What can a binder do with an arginine that stands on a strand between a leucine and a methionine, charged in the midst of greasy neighbors? That is the puzzle set by Putative ripening-related protein 6, the target here.

Target sequence: MTVNGFQRGESGGGPSECDGRYHDDRLMLAALSTGWYAGGSRCLRMIRVTSTQTGRSVLAQVVDEWDSRRGCRDNIVDTSTAVWAALGLDTNVGEVPVSWSDA

The arginine is R45, flanked by L44 and M46. Nearby lie L59 and A103, then a loop carrying C18, D19 and the positively charged R21. The binder is a small helical protein of 77 residues.

Starting binder: NFARRVTAVVRRMSDEEIERLSERLRPRLQAVVARLGPLEPFRASTEARMLEDALHTIYLVRKARRAARGEPPRRRQ

Modelled complex:
Amino acid sequence: MTVNGFQRGESGGGPSECDGRYHDDRLMLAALSTGWYAGGSRCLRMIRVTSTQTGRSVLAQVVDEWDSRRGCRDNIVDTSTAVWAALGLDTNVGEVPVSWSDA
Amino acid sequence: NFARRVTAVVRRMSDEEIERLSERLRPRLQAVVARLGPLEPFRASTEARMLEDALHTIYLVRKARRAARGEPPRRRQ
Repeated sequence: MTVNGFQRGESGGGPSECDGRYHDDRLMLAALSTGWYAGGSRCLRMIRVTSTQTGRSVLAQVVDEWDSRRGCRDNIVDTSTAVWAALGLDTNVGEVPVSWSDA
Repeated sequence: NFARRVTAVVRRMSDEEIERLSERLRPRLQAVVARLGPLEPFRASTEARMLEDALHTIYLVRKARRAARGEPPRRRQ
């Protein structure tokens, strides 16, 4: 799991793929790698993200695609700071292992 | 079913009306999720499932309209 900024001018770049909007980073938000995004079949669907380190889990809404084409990673859940905070994780770590499932 | 009925209604709405509806529904889903707690089953909430289905249906209708206009898919870079 990596951290993403979903607001205008943040690390996420342009508006979210699912709805063409920027989102408040205080919301429980996720972007999924292309294969997991599944052509938008998960757009605005809820997923459950679980820290494999602590066993804590939270719900997050899928709003965006992490484009894994052209040799990018195919196993990324990229989430808002709210998701990190709710899991009790420090964003300065950069990347942490998680599991996820459809909610 | 509910999703089919929502699709029929949303297909009659303008893009602007759909956007306003989405803006009303998104915070409601987030509020329901916040009330469920981290271990509560999401699928046990009828309200949560209905809000999720409505928002996903809106996505599908908007995607179909973009395709009908010949617009390329939007991509996060």

Its E52 and D53 both form salt bridges with the target's R45, while its F42 covers M46, L59 and A103. No experiment stands behind any of this: structures and binding outcomes alike are computed. Each candidate below is compared with the parent, the best design so far.

## L36I and L55M

In the binder's second helix, L36 grazes the target's L59. In the fourth, L55 rests against L44. One replacement reshapes a greasy side chain and the other makes it more flexible. Into which bin does this candidate go: stronger binder, weaker binder, or no change?

Weaker binder, the model predicts, so the parent stays. I36 still grazes L59 and M55 still rests on L44. Elsewhere, the binder's R26 loses its contact with R21, and its R43 drifts close to R45. Two positive charges side by side may explain some of the loss, but the two replacements cannot be separated.

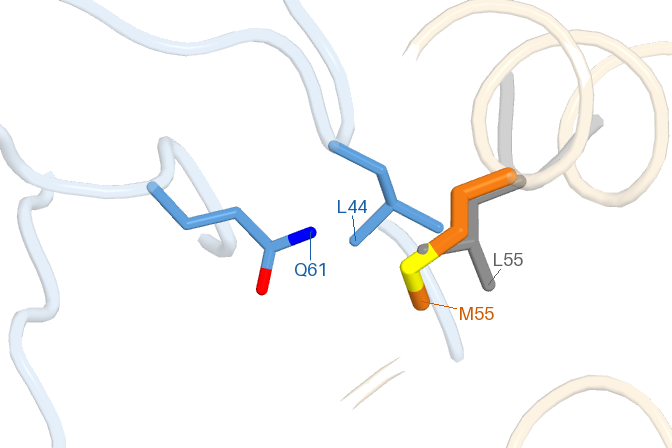
L55M beside the target's L44 and Q61. In every panel, a dashed line is a polar contact in that particular model; the text follows the consensus of the predictions, so the two can differ.

## Y59I

The binder's Y59, on the fourth helix, lies against C18, G40 and C43 of the target, and its side chain hydrogen-bonds to the backbone of G39. Isoleucine is greasy too, but has no hydroxyl. Suppose someone says this candidate out-binds the parent. Do you agree?

Disagree; it is predicted to bind worse, and the parent stays. I59 touches D19, C43 and L44, but the hydrogen bond to G39 is gone. The binder's E19, L29 and Q30 also lose contacts with R21, M46 and M28. Since this is a lone replacement, the loss follows from it, probably because isoleucine cannot form tyrosine's polar link.

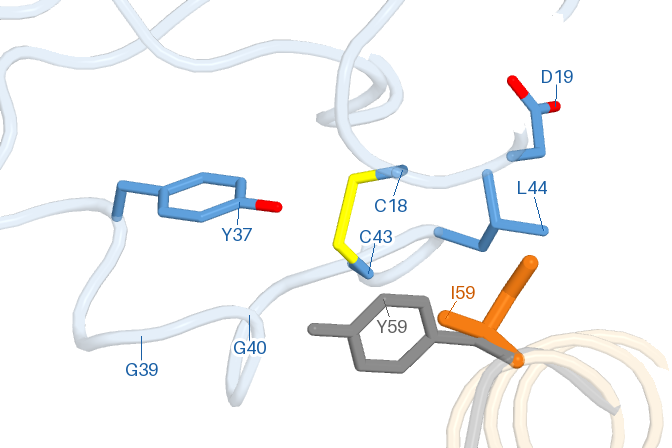
Y59I among the target's C18, D19, Y37, G39, G40, C43 and L44.

## L39E and E52D

The binder's L39, at the start of the third helix, brushes the target's R48. E52, on the fourth, lies along R45, forms a salt bridge with it, and hydrogen-bonds to the backbone of M46. Aspartate keeps E52's charge on a shorter side chain. Does this candidate gain or lose affinity?

It loses affinity, and by a large margin, according to the prediction. The parent stays. The model cannot settle on a trustworthy arrangement of the two proteins, so there are no new contacts to read. The shorter acid may not reach both of its partners, but L39E could be equally to blame.

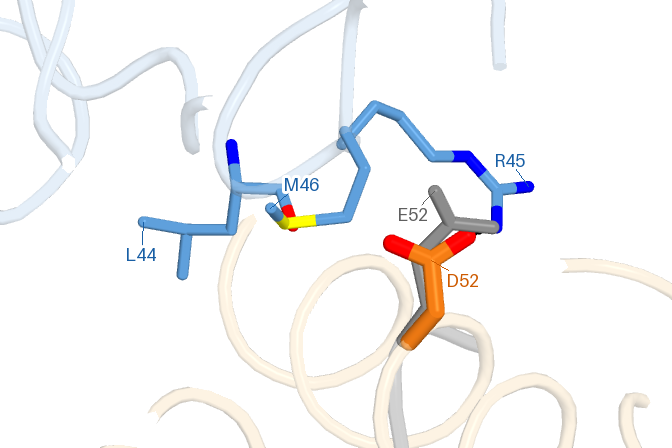
E52D beside the target's L44, R45 and M46.

## L29S, Y59A and R62K

Three binder residues change at once. L29 sits on the target's M46, Y59 holds C18, G40, C43 and the backbone of G39, and R62 only grazes D19. Are these replacements, taken together, harmful or helpful?

Neither, apparently: predicted binding is about equal, and the parent stays. S29 merely brushes Q61, and A59 rests on L44. K62 now lies against D19 and hydrogen-bonds to its backbone, though it sits near the like-charged R21. The binder's K63 gives up its hydrogen bond to G39 for a salt bridge with E17 and a hydrogen bond to Y37, while R26 loses its salt bridge with D19. The new polar contacts may offset the lost ones.

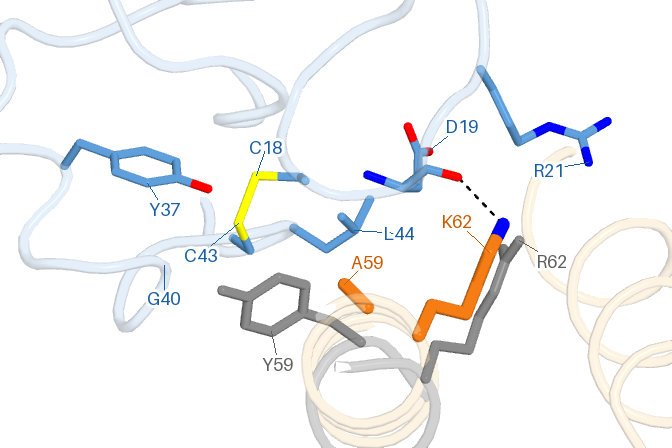
Y59A and R62K near the target's C18, D19, R21, Y37, G40, C43 and L44.

## E23N and E52D

The binder's E23, on the second helix, lies against the target's R21 and forms a salt bridge with it. Asparagine is polar but uncharged. E52D returns as well, again where glutamate grips R45 and the backbone of M46. Stronger binder, weaker binder, or no change?

Weaker binder, predicted to be far weaker. The parent stays. Once more the model finds no dependable placement, so contacts cannot be compared. E52D is common to both candidates that fail this way, which makes it a suspect. Yet it has not been tried alone, and here E23N also removes a charge that attracts R21.

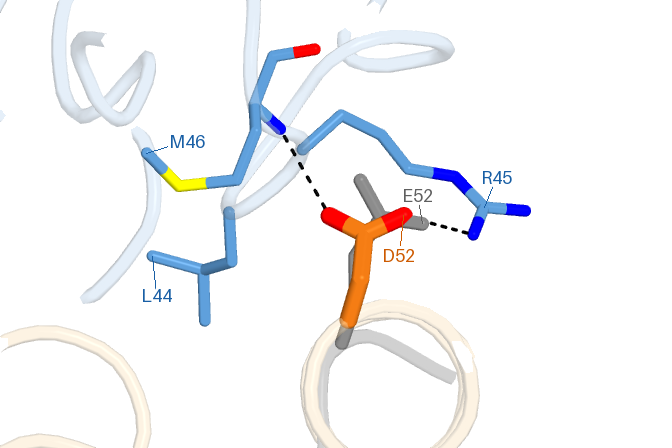
E52D beside the target's L44, R45 and M46.

## R43K and R75V

The binder's R43, on the third helix, rests on the target's A103. R75, in the tail, makes a backbone hydrogen bond to E17 and a salt bridge with E65, but also sits near the like-charged R69. Is this candidate a better binder than the parent?

Disagree; the two are predicted to be about equal, and the parent stays. K43 keeps its place on A103, while V75 holds nothing lasting on the target. The binder's E19 also slips off R21. Perhaps R75's attraction to E65 was largely cancelled by its repulsion from R69.

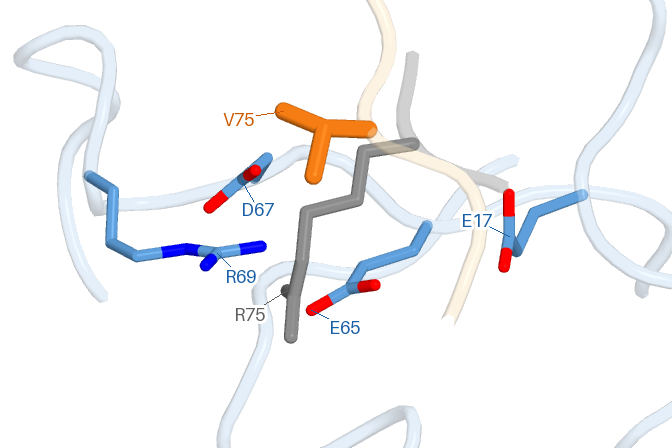
R75V near the target's E17, E65, D67 and R69.

## L60E

L60, on the binder's fourth helix, has no lasting contact with the target. What happens to affinity when this greasy side chain becomes an acid?

It gains affinity, the model predicts, and the candidate becomes the new parent. E60 itself only skims G40. The larger changes lie elsewhere: the binder's R75 now forms salt bridges with the target's E17 and D64, while Q30 loses its hydrogen bond to the backbone of M28. Those new charge pairs may help, though E60's own contact hardly accounts for the gain.

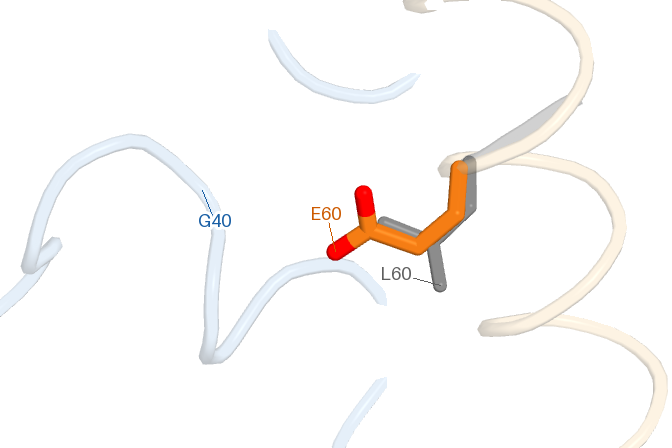
L60E beside the target's G40.

## R26A, L29F and R66A

On the binder's second helix, R26 forms a salt bridge with the target's D19 and lies against H23, yet it also sits near the like-charged R21. L29 lightly touches L44, M46 and Q61. R66, on the fourth helix, meets nothing for long. Harmful or helpful?

Helpful, apparently: the prediction is better binding, and all three replacements carry forward. A26 just grazes R21, F29 settles against M46 and Q61, and A66 remains without a partner. The binder's L39 gains contact with L59 and A103, though V33 leaves L59. Phenylalanine's larger greasy surface may suit M46, but the candidate does not show which replacement matters.

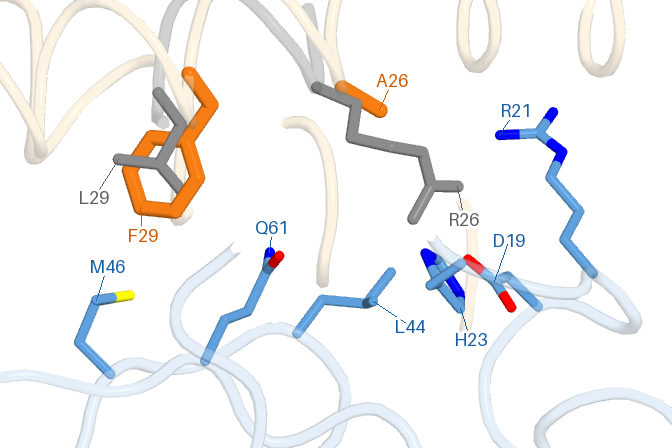
R26A and L29F near the target's D19, R21, H23, L44, M46 and Q61.

## D53G and Y59V

The binder's D53 forms a salt bridge with the target's R45. Y59 still lies against C18, G40 and C43 and hydrogen-bonds to the backbone of G39. Glycine has no side chain to offer, and valine has no polar group. Which bin now: stronger, weaker, or no change?

Weaker binder, by prediction, so the parent stays. G53 only brushes R45. V59 touches C18, C43 and L44 but loses the link to G39. The binder's V33 leaves M46, and L39 leaves L59 and A103. A missing charge and a missing hydroxyl could both contribute; this candidate cannot divide the loss between them.

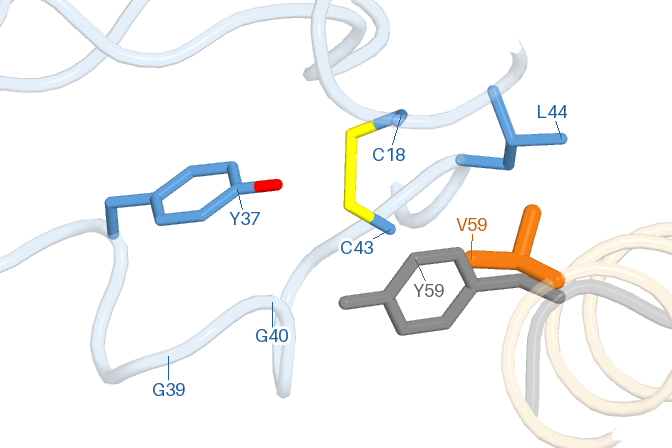
Y59V among the target's C18, Y37, G39, G40, C43 and L44.

## V32L

V32, on the binder's second helix, makes no lasting contact with the target. Leucine is greasy as well, only larger. Would you agree that this candidate beats the parent?

Disagree; it is predicted to bind worse, and the parent stays. L32 does not reach the target either, but the binder's L39 and F42 both lose their contact with A103. The extra bulk may disturb the interface indirectly, through the binder's own packing.

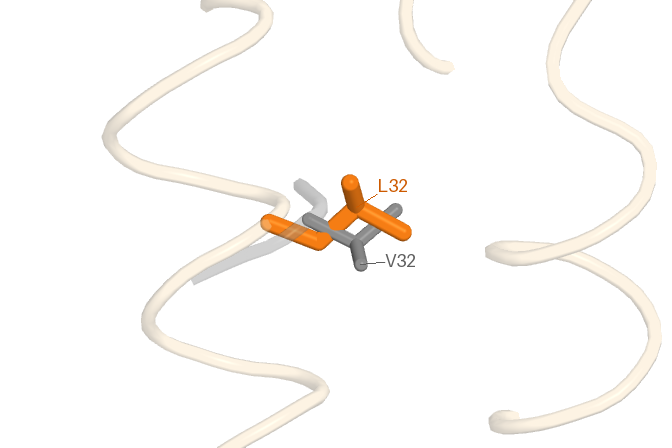
V32L, with no target residue close enough to be drawn.

## E23I and P38G

In the current parent, the binder's E23 merely skims the target's R21, and P38, in the loop before the third helix, skims L59. One replacement trades a charge for a greasy side chain; the other removes a side chain altogether. Does affinity rise or fall?

It rises, according to the model, and this candidate becomes the new parent. The contacts do not say why. I23 still skims R21, G38 still skims L59, and the binder's V33 actually loses M46. The predicted gain belongs to the pair, with no way to split it.

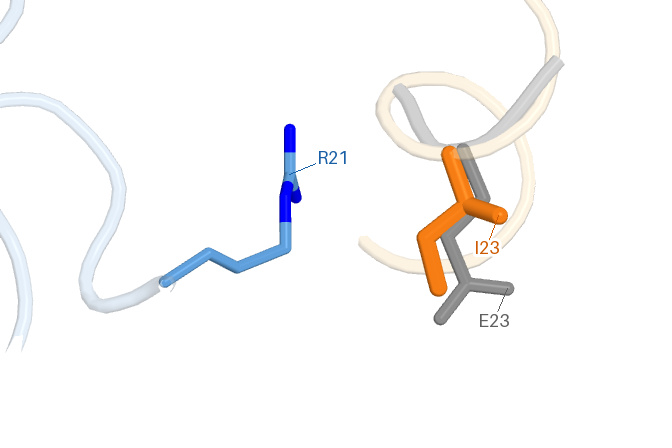
E23I beside the target's R21.

## R74G and R75E

In the binder's tail, R74 passes close to the target's E17 and E65, and R75 passes close to E17. The candidate swaps one positive charge for none and the other for a negative one. Harmful or helpful?

Harmful, apparently, and the predicted loss is large. The parent stays. The binder takes up a different position, with G74 near W100 and E75 against S99. Removing positive charge beside acidic residues probably weakens the attraction there, though the two replacements act together.

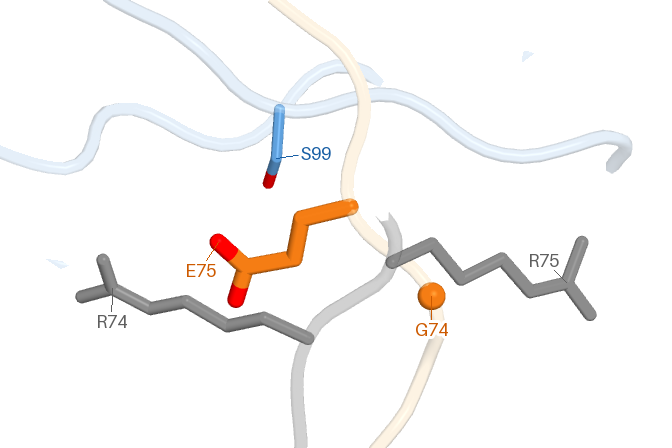
R74G and R75E near the target's S99, with the old binder laid onto the new pose.

## V32L and T57I

V32L comes back, now in a parent that carries I23 and G38. With it comes T57I on the fourth helix. Neither V32 nor T57 has a lasting target contact. Stronger binder, weaker binder, or no change?

Stronger binder, the model predicts, and both replacements carry forward. L32 and I57 still touch nothing lasting on the target, and no other contact stands out as changed. V32L alone was predicted to hurt an earlier parent, so either T57I or the altered background could make the difference. The contacts cannot decide.

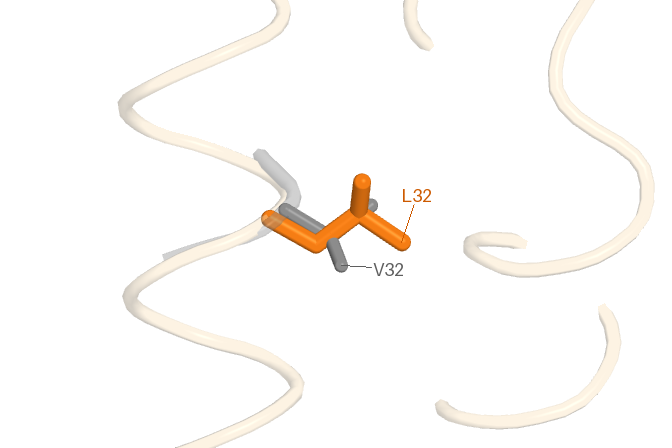
V32L, with no target residue close enough to be drawn.

## R43Y and R75N

The binder's R43 now hydrogen-bonds to the backbone of the target's A103, while R75 has no lasting partner. Tyrosine brings an aromatic ring, and asparagine a smaller, neutral side chain. Is this candidate the better binder?

Disagree; it is predicted to bind far worse, and the parent stays. Yet new contacts are plentiful. Y43 keeps the bond to A103 and adds R48, N75 links to E17 and R69, and V33 regains M46. Against that, L39 and F42 leave A103, and E52 loses its salt bridge with R45. That lost charge pair may outweigh the additions, whichever replacement causes it.

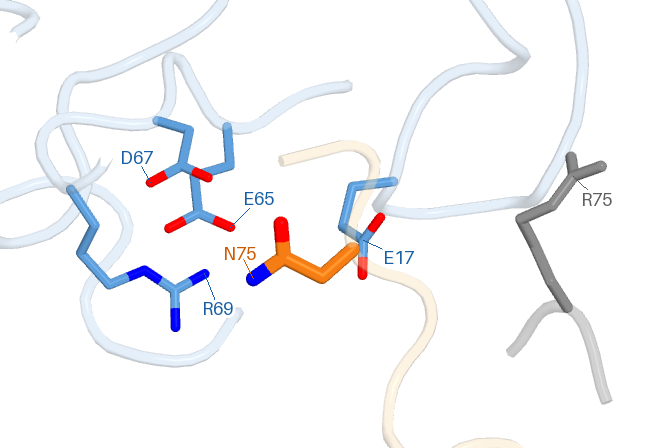
R75N near the target's E17, E65, D67 and R69, with the old binder laid onto the new pose.

## F29L

The binder's F29 lies against the target's M46 and Q61. This candidate restores the original leucine, alone. Does it gain or lose affinity?

Neither; predicted affinity is conserved, and the parent stays. L29 touches L44, M46 and Q61 only lightly, but the binder's V33 now reaches M46 and L59. One greasy contact may be making up for another.

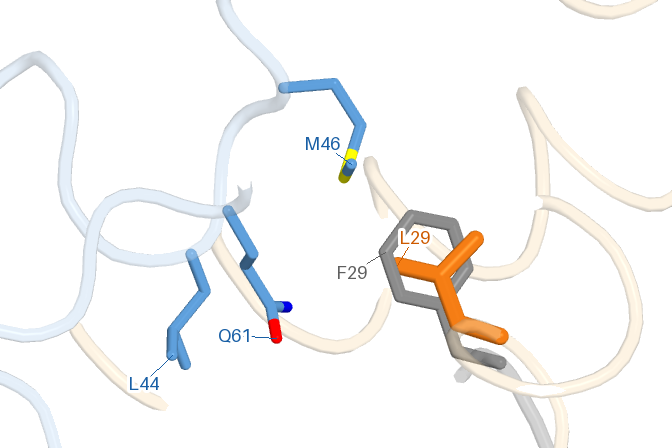
F29L beside the target's L44, M46 and Q61.

## D53E

The binder's D53 forms a salt bridge with the target's R45. Glutamate carries the same charge on a longer side chain. Harmful or helpful?

Neither, apparently; the model expects about equal binding, and the parent stays. E53 keeps the salt bridge, though the binder's R74 loses its contact with E17. The shared negative charge probably matters more here than the length.

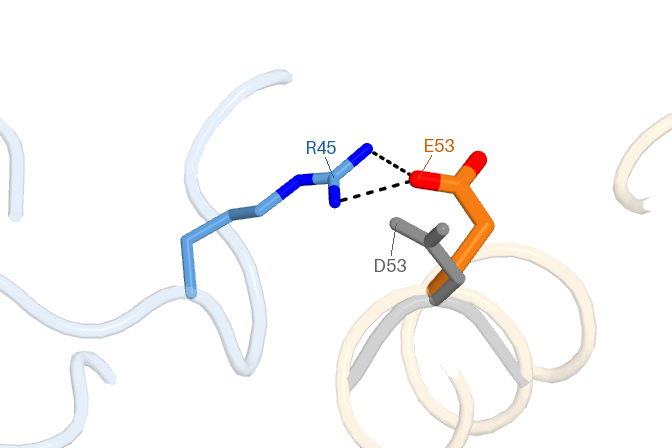
D53E beside the target's R45.

## What this target asks of a binder

The best design overall is the parent that gained V32L and T57I, predicted to bind far better than the start.

Final binder: NFARRVTAVVRRMSDEEIERLSIRLAPRFQALVARLGGLEPFRASTEARMLEDALHIIYEVRKARAAARGEPPRRRQ

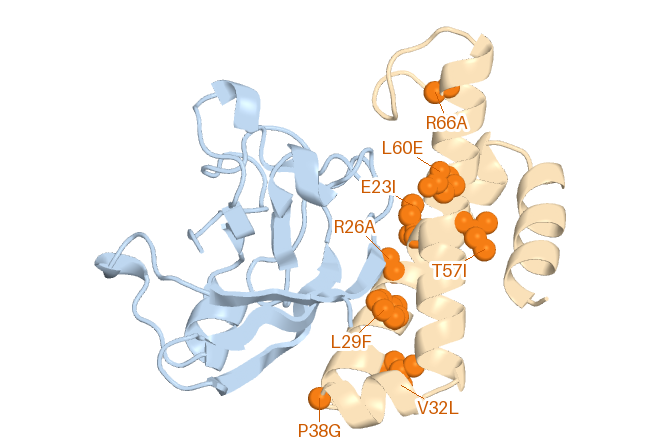
The whole final complex, target pale blue and binder pale orange, with side chains that differ from the start as orange spheres.

So what does the arginine want? The predictions favor negative charge around R45. At position 53, aspartate and glutamate serve about equally, while glycine appears only in a losing pair. At 52, glutamate looks the safer choice: aspartate appears in two candidates with large predicted losses, though never alone.

Position 59 favors tyrosine, which combines greasy contact around C18 and C43 with a hydrogen bond to G39. Isoleucine alone is predicted to be worse, and valine loses as part of a pair. Alanine breaks even in a triple, so the preference is not absolute.

Around M46, L59 and A103, the final model relies on greasy side chains at 29, 39 and 42. At 29, phenylalanine and leucine come out level, and even serine breaks even in company. Position 42 is never tested, and glutamate at 39 fails only alongside E52D.

Near the acidic E17, the predictions favor a positive tail. R74 holds E17 in the final model, and the one candidate that strips charge from both 74 and 75 does badly. R75 alone looks less critical, since valine there breaks even alongside R43K. At 43, lysine is tolerated in that same pair, while tyrosine shares in a large predicted loss.

Last, look beyond the contacts. Glutamate at 60 is predicted to help while barely meeting the target, and leucine at 32 goes from harmful to acceptable in the predictions as its surroundings change. The patterns to avoid are a neutral residue facing R45, lost positive charge near E17, and the assumption that a model showing more contacts must also predict stronger binding.